Mutating a nanobody against a Streptomyces PIN domain protein

The target, a PIN domain-containing protein from Streptomyces, or possibly one domain of it: MIGGYVLDAGAIRQLVQGRPAMVARVVVSVERIQILLVPTTALAAGLVGGDISPRRRGQADDALAAPVFDFHDLDRPTAPAVLELATMAGVDLATAHAAHLALRRPGRPVLTAHPAEPHKVHPGIETVELP

The starting binder, a 122-residue nanobody: DVQLVESGGGSVQAGGSLRLSCAASGRTGSINHMAWFRQAPGKEREFVVAINLDSGDTSYADSVKGRFTISVDNAKDTVYLQMNSLKPEDTAVYYCAAIFLFSEDDRIYHYWGLGTQVTVSS

Computed backbone of the complex, before any changes:
């Protein structure tokens, strides 16, 4: 079985915005039973900012309730490790959280519009680039 | 429910052009996106292009940018794919997809057409 992807904040933002390539990726993942891991820091960062209509936001919220999405909180045991990655690599917290999940799950790439960011954390992190 | 019927496939020599159509019928008023995917023999189905029907925003796979153009006739619920400068690597079955982002059951819905064959000979 093909594994899944870790979503970063940019991927969440593209989903919320209804960007066609990201929407198509979700459809493929549903069809192939590929779980999409969502760091809750990336969820928060992807929802922050931007002019997103209430209708688009409601559509994104409904889509994000789908069982293909597996949410991973930045809980108390995880937070220090993620903070250290963010500090060491000079990346934002959501990027570090996504990288943390990917590093613990070999063969599960980060789905990202900015592959350089997870690679700042570790060059061995596999990425799949969104257009 | 939505039914999708593709047409316009065929055989063409490299450098040629084809125009695919996908007619959607049924409960089409809630479609958020229309897309084209393709599947070459022995390969996984891959993304080609999609359009957000609300905004008109499009996304193309890098391999087809500048050569393929998606367009839509919302009055008839038909999406088109103009394929120019065709290459042998474009040979595949092309599938239309209709995508719904909202769900009363908290699900993303999608529907596939049956596909239309495109063959590009060198």
């Amino acid at each position: 079985m093909i594994g899944g992807y870790v979503l970063d904040a940019g991927a969440i933002r593209q989903l919320v915005q209804g960007r066609p390539a990201m929407v198509a990726r979700v459809v493929v993942s549903v069809e192939r039973i590929q779980i999409l891991l969502v760091p809750t820091t990336a969820l928060a960062a992807g929802l922050v900012g931007g002019d997103i209509s209430p209708r688009r936001r409601g559509q994104a919220d409904d889509a994000l309730a789908a069982p293909v999405f597996d949410f991973h909180d930045l809980d108390r045991p995880t937070a220090p490790a993620v903070l250290e990655l963010a500090t060491m690599a000079g990346v934002d917290l959501a990027t570090a959280h996504a990288a943390h999940l990917a590093l613990r799950r070999p063969g599960r790439p980060v789905l990202t519009a900015h592959p350089a960011e997870p690679h700042k954390v570790h060059p061995g992190i596999e990425t799949v680039e969104l257009p | 429910d939505v039914q999708l019927v593709e047409s316009g496939g065929g055989s063409v020599q490299a450098g040629g052009s084809l125009r695919l159509s996908c007619a959607a019928s049924g409960r089409t008023g809630s479609i958020n996106h229309m897309a084209w995917f393709r599947q070459a023999p022995g390969k996984e189905r891959e993304f080609v292009v999609a359009i957000n029907l609300d905004s008109g925003d499009t996304s193309y796979a890098d391999s087809v940018k500048g050569r393929f153009t998606i367009s839509v006739d919302n009055a008839k619920d038909t999406v088109y794919l103009q394929m120019n400068s065709l290459k042998p690597e474009d040979t595949a079955v092309y599938y239309c997809a209709a995508i719904f982002l909202f769900s009363e059951d908290d699900r993303i819905y999608h529907y596939w057409g049956l596909g239309t064959q495109v063959t590009v000979s060198s």

The site is mostly helical. Target P20, A21, V23, A24, V26, V27 and V28 form a nonpolar strip, flanked by G18 and R19 at one end and E31 and R32 at the other, with target Q59, D62 and A63 alongside. The nanobody meets it with its three CDR loops and part of its framework.

Mutated positions are always the binder's, and numbering is sequential along each chain, with no antibody scheme applied. Every structure and effect here comes from computer prediction, and none is measured.

Q: The first step is F to L at position 102, in CDR3, where the ring rests against target Q59. Is binding preserved?

A: No, predicted binding is reduced, and the start remains the running best. The variant cannot be placed reliably on the target, but leucine may be a poor substitute for the ring's broad, flat face.

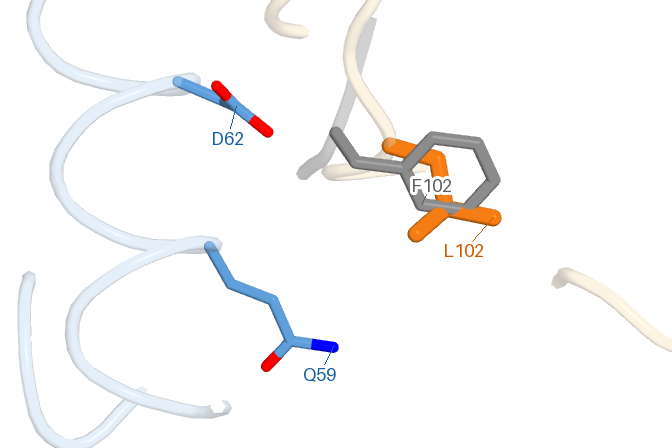
F to L at position 102, with the old side chain gray, the new one orange, and target Q59 and D62 blue. Throughout, dashed lines are the polar contacts of just the one model drawn; a bond that most other predictions lack is treated as absent in the text.

Q: Take D to L at position 54, L to D at position 101 and I to P at position 108. D54 forms a salt bridge with target R55, L101 touches target V23, and I108 touches target V26 and A63. What is the expected outcome?

A: Probably greatly diminished binding, with no trustworthy model of the complex. A lost salt bridge, a charge beside valine and a proline constraining CDR3 could each contribute.

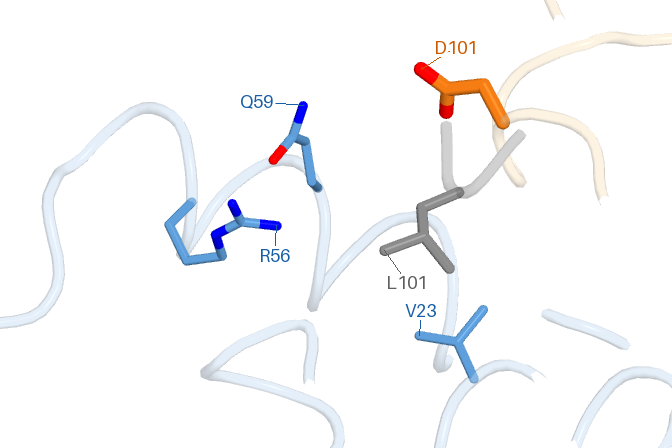
L to D at position 101, with target V23, R56 and Q59.

Q: Now combine D to P at position 54, F to Y at position 102 and D to E at position 106. The old residues respectively pair with target R55, touch target Q59 and sit near the like charge of target D62. Does this do anything to binding at all?

A: Yes, it is predicted to weaken it sharply. No dependable arrangement emerges. Proline cannot keep the salt bridge, but the blame could lie with any of the three.

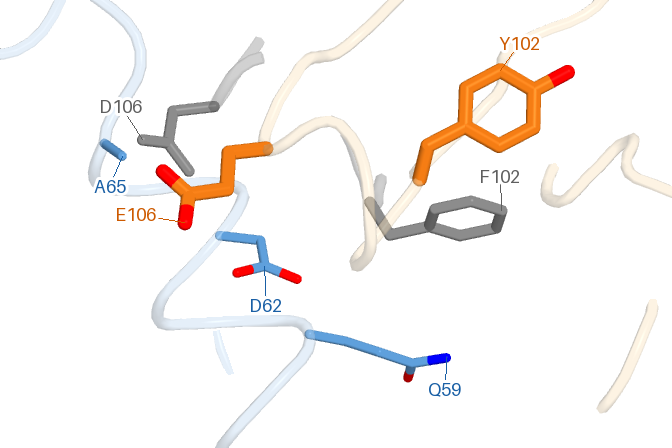
D to E at position 106 and F to Y at position 102, with target Q59, D62 and A65.

Q: Consider N to I at position 32, A to L at position 50 and I to V at position 108. N32 grazes target Q59, A50 lies against target P20, and I108 meets target V26 and A63. Is the effect on affinity enhancing, neutral or detrimental?

A: Strongly detrimental, as computed, and the binder's placement is uncertain. Leucine might crowd target P20 while valine leaves a gap, though neither is tested alone.

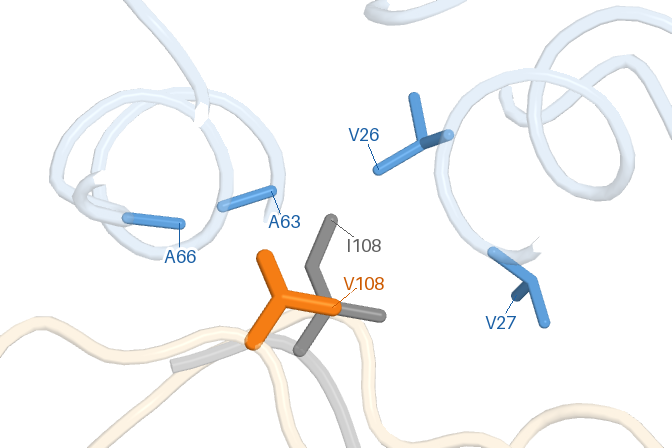
I to V at position 108, with target V26, V27, A63 and A66.

Q: I99, in CDR3, sits against target V23 and V27. Can you help me understand how I to L at position 99 affects recognition of the target?

A: Predicted recognition suffers, and the new contacts cannot be trusted. Since both side chains are nonpolar and equal in size, isoleucine's branching close to the backbone may be what fits.

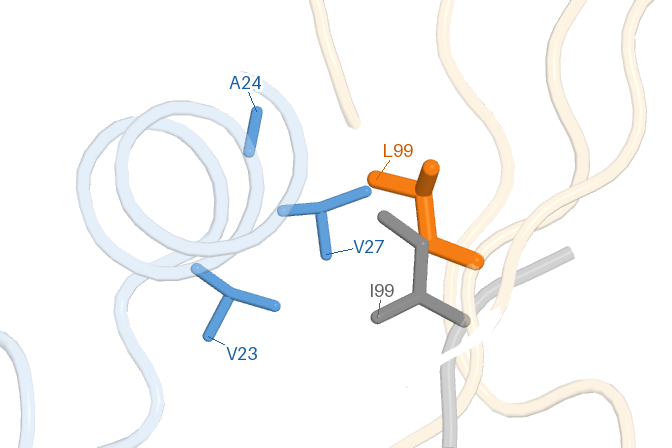
I to L at position 99, with target V23, A24 and V27.

Q: N32, in CDR1, only brushes target Q59. Is binding preserved with N to M at position 32?

A: No, modelled binding falls steeply, leaving no reliable complex. So faint a contact does not explain the loss. Perhaps asparagine helps shape the loop, which would also fit the loss in the step containing isoleucine here.

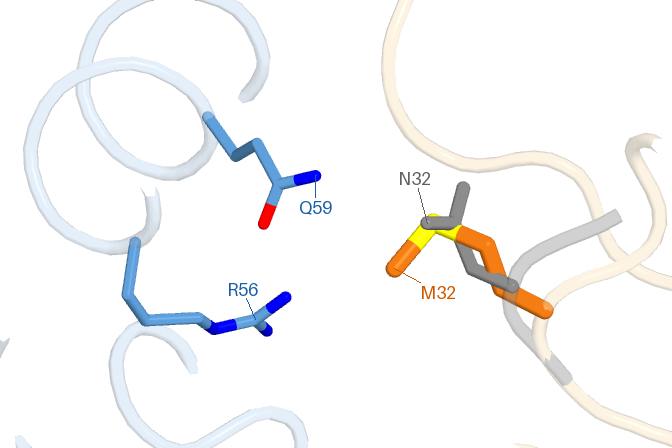
N to M at position 32, with target R56 and Q59.

Q: Return to the isoleucine lying on target V23 and V27. What should we expect from I to P at position 99?

A: Probably much weaker binding, with no clear docking position. Proline changes the side chain's shape, as leucine does, but also restricts the backbone and removes its amide hydrogen, which may explain the heavier cost.

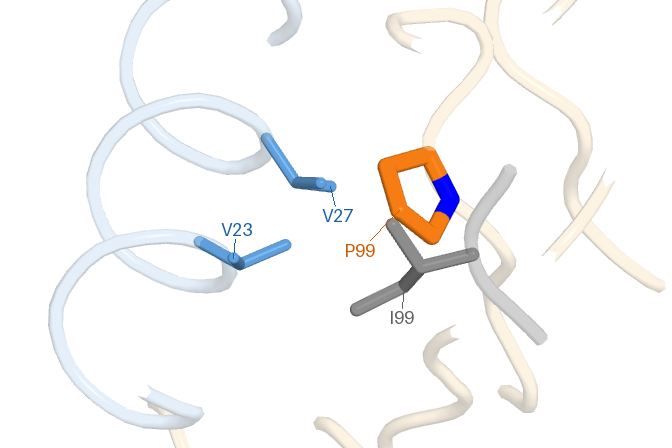
I to P at position 99, with target V23 and V27.

Q: S59, in CDR2, nestles against target P20 and A21 and hydrogen bonds to the latter's backbone. Does S to I at position 59 do anything to binding?

A: Yes, it weakens it greatly in the prediction, and the geometry becomes doubtful. Isoleucine has no hydroxyl for that bond and is probably too bulky for so close an approach.

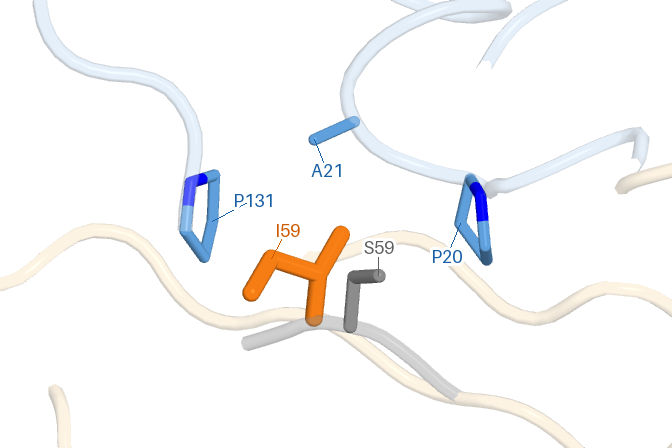
S to I at position 59, with target P20, A21 and P131.

Q: D106 holds a negative charge near target D62, which is also negative. How would you classify D to R at position 106: enhancing, neutral or detrimental?

A: Neutral for predicted affinity, so the start is still the running best. The arginine leans on target A65. Reversing the charge brings no clear gain, suggesting that the repulsion costs little.

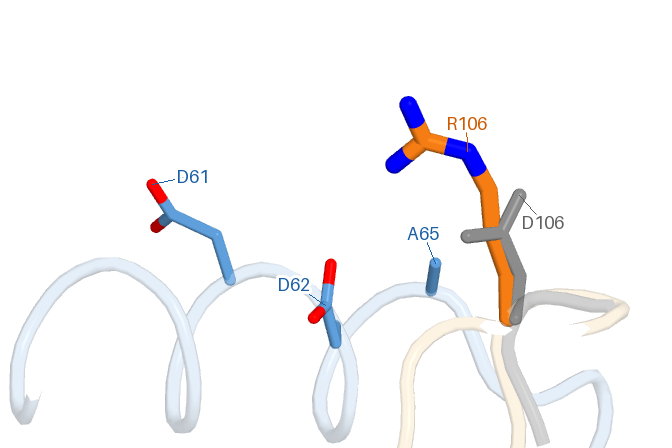
D to R at position 106, with target D61, D62 and A65.

Q: S55, in CDR2, has no lasting contact with the target. I wonder, what does S to D at position 55 do to recognition?

A: Modelled recognition improves, and this becomes the running best. D55 makes no lasting contact either, although binder I108 now reaches target F69. The contacts offer no direct explanation, and the effect may come through loop shape or overall charge.

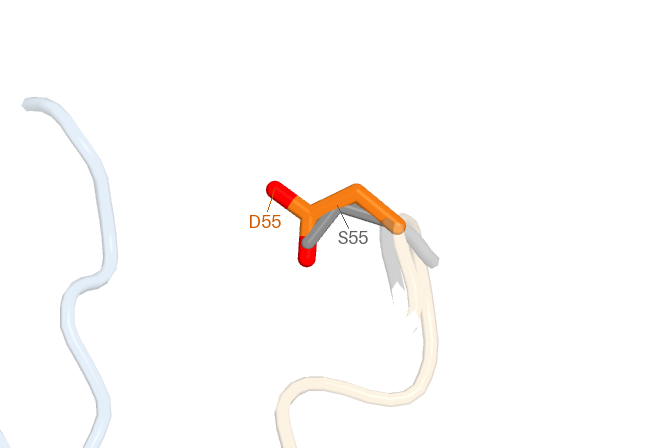
S to D at position 55, with no target residue near enough to draw.

Q: In this new running best, H110 touches target V27 and hydrogen bonds to target E31. Is binding preserved with H to G at position 110?

A: No, it is predicted to drop. Glycine only skims those residues, and the missing side chain is a likely cause in this setting. Other contacts shift too: binder S59 gains a hydrogen bond to target R19, while binder I108 leaves target F69.

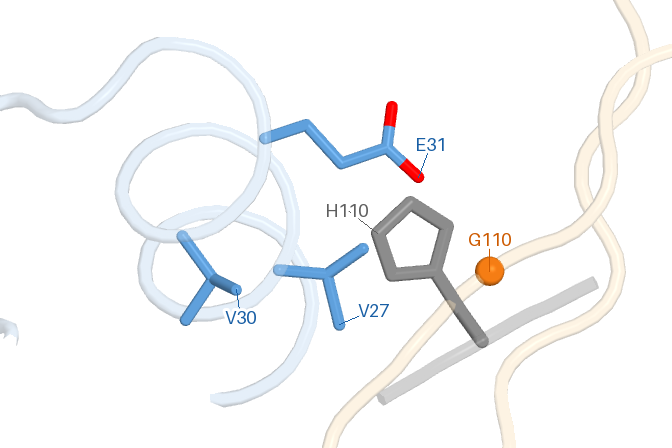
H to G at position 110, with target V27, V30 and E31.

Q: I108 lies against target V26, A63 and F69. What is the expected outcome of I to F at position 108?

A: Probably improved binding, and F108 joins D55 in the running best. The ring settles onto target V23, V26 and V27, and binder F102 picks up target R56, though binder S59 loses its bond to target A21. A larger nonpolar face plausibly covers the valines more fully.

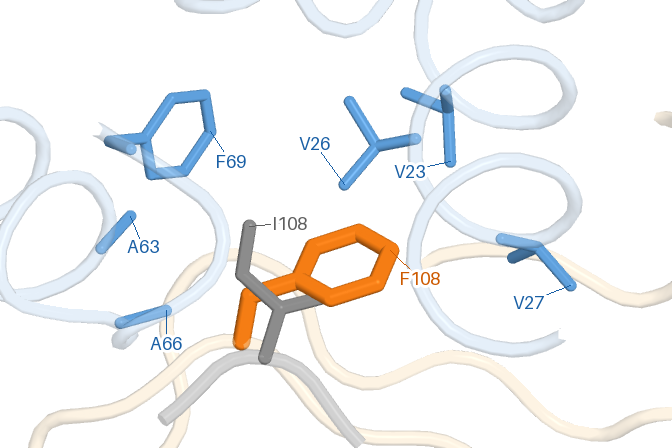
I to F at position 108, with target V23, V26, V27, A63, A66 and F69.

Q: E104, in CDR3, makes no consistent contact with the target. Does E to R at position 104 do anything at all?

A: Yes, it severely weakens computed binding. Arginine finds no consistent partner either, so the contacts leave this unexplained. The charge reversal might disturb the loop's own conformation.

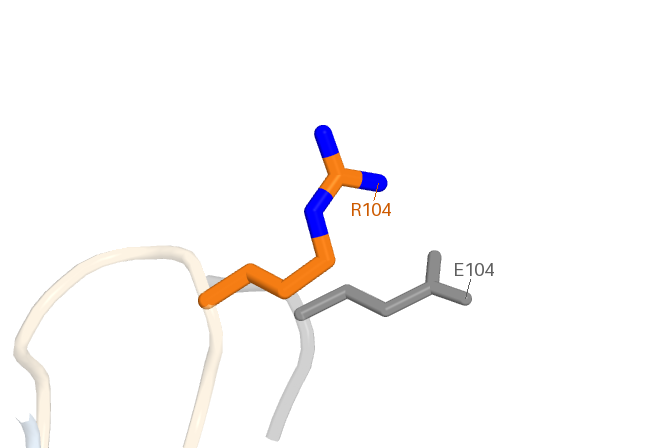
E to R at position 104, with no target residue within drawing range.

Q: D106 now presses against target D62 despite their like charges. Is D to A at position 106 enhancing, neutral or detrimental?

A: Detrimental, by prediction. Alanine keeps no stable contact with the target. Given that arginine is tolerated in the starting design, having enough side chain to reach the surface may matter more than its charge.

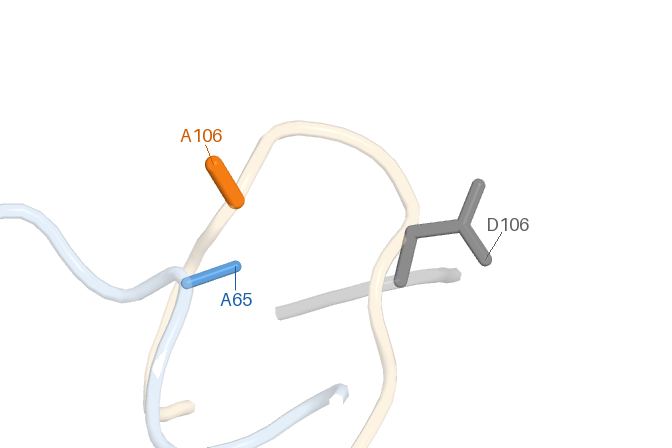
D to A at position 106, with target A65 and the old binder overlaid on the new pose.

Q: H33, in CDR1, hydrogen bonds to the backbone of target G18 and touches target G18, P20 and V23. Could you explain how H to Y at position 33 affects recognition?

A: Recognition suffers in the model. Tyrosine keeps those contacts, but binder N52 loses its bond to target G18, and binder F37 and L101 lose target V27 and L15 respectively. Gains elsewhere, including the salt bridge from binder D54 to target R55, apparently fail to compensate. The larger ring may shift how the binder sits.

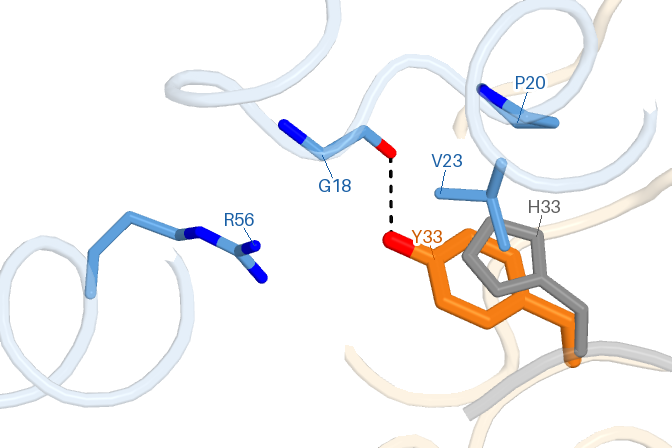
H to Y at position 33, with target G18, P20, V23 and R56.

Q: Try T to I at position 58, L to Q at position 101 and F to M at position 102. T58 grazes target P20, L101 touches target L15, and F102 lies against target V16, R56, Q59 and A63. Is binding preserved?

A: No, the predicted binding is lower. I58 still grazes target P20, while Q101 and M102 make only glancing contacts. Lost nonpolar packing in CDR3 is a reasonable guess, though no single mutation can be blamed.

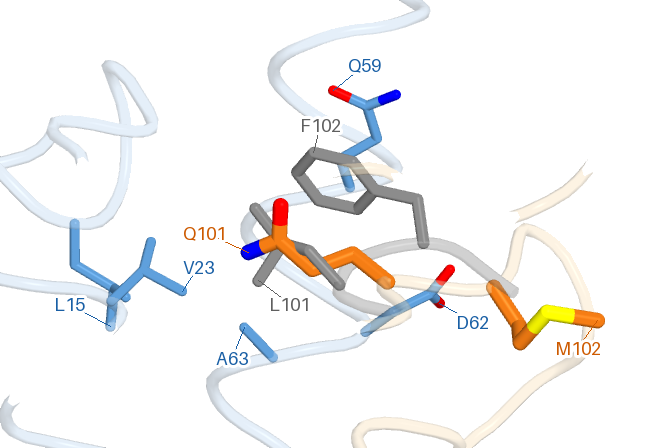
F to M at position 102 and L to Q at position 101, with target L15, V23, Q59, D62 and A63 and the old binder overlaid on the new pose.

Q: R107, in CDR3, rests on target A65. What outcome would you expect from R to T at position 107?

A: Probably diminished binding. Threonine touches target D62 and A63 instead, and binder F102 gains target A60, so the contacts do not readily explain the decline. Arginine's reach or its charge near target D62 may matter.

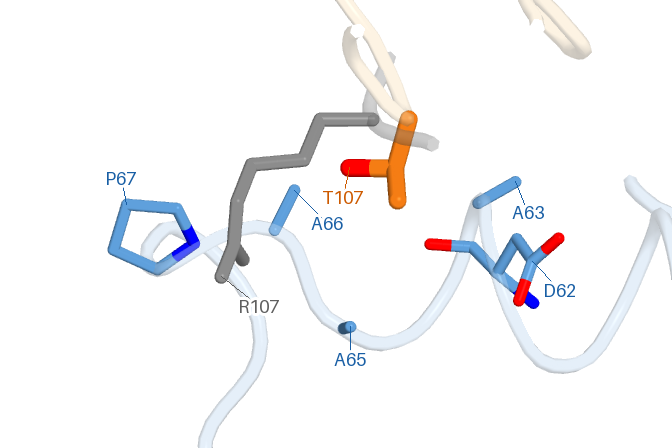
R to T at position 107, with target D62, A63, A65, A66 and P67.

Q: Combine H to Y at position 33, Y to K at position 109 and H to G at position 110. H33 bonds to target G18 and touches it along with P20 and V23. Y109 has no regular target contact, and H110 touches target V27 and V30 and bonds to target E31. Does this do anything to binding?

A: Yes, it is predicted to strengthen it, and all three mutations enter the running best. Y33 keeps the backbone bond to target G18 and still covers target P20 and V23. K109 brushes target V27, and G110 brushes target V27 and E31. Binder F37 and F47 gain target A24 and A21 respectively, and the backbone of binder T58 bonds to target R19, while some contact with target V27 and R32 is lost.

Y33 and G110 each lose as single mutations, the latter before F108 is present. The combination may let the binder settle differently, but no step isolates K109, so the credit belongs to the set.

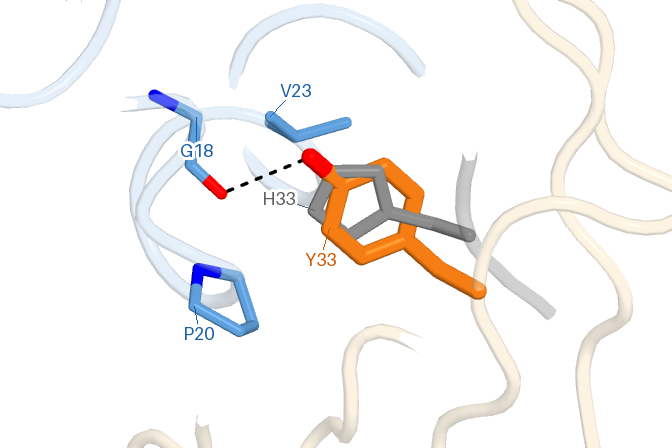
H to Y at position 33, with target G18, P20 and V23.

The best design overall carries Y33, D55, F108, K109 and G110, has a confidently modelled interface, and is predicted to bind far better than the start: DVQLVESGGGSVQAGGSLRLSCAASGRTGSINYMAWFRQAPGKEREFVVAINLDDGDTSYADSVKGRFTISVDNAKDTVYLQMNSLKPEDTAVYYCAAIFLFSEDDRFKGYWGLGTQVTVSS

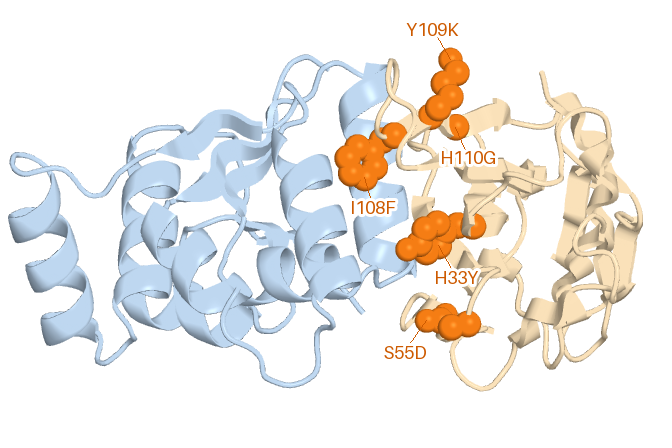
The final complex, with the target pale blue, the binder pale orange, and side chains that differ from the start as orange spheres.

So what does this target want? The predictions favor well-fitted nonpolar side chains over its helical strip: isoleucine at binder position 99, phenylalanine at 108, and framework F37, F47 and W112. Around target P20, the best design keeps small A50 and S59, with a ring at position 33 that bonds to the backbone of target G18. Polar partners line the edges, where binder D57 pairs with target R19, binder E44 pairs with target R32, binder W112 bonds to target E31, and binder R107 bonds to the backbone of target D62.

The predictions also favor aspartate at binder position 55, and they favor Y33 and G110 only as part of the set with K109. They disfavor leucine or proline at 99, isoleucine at 59, leucine at 102, alanine at 106 and threonine at 107. Methionine at 32 and arginine at 104 are strongly disfavored as well, so even a position with little or no target contact deserves care.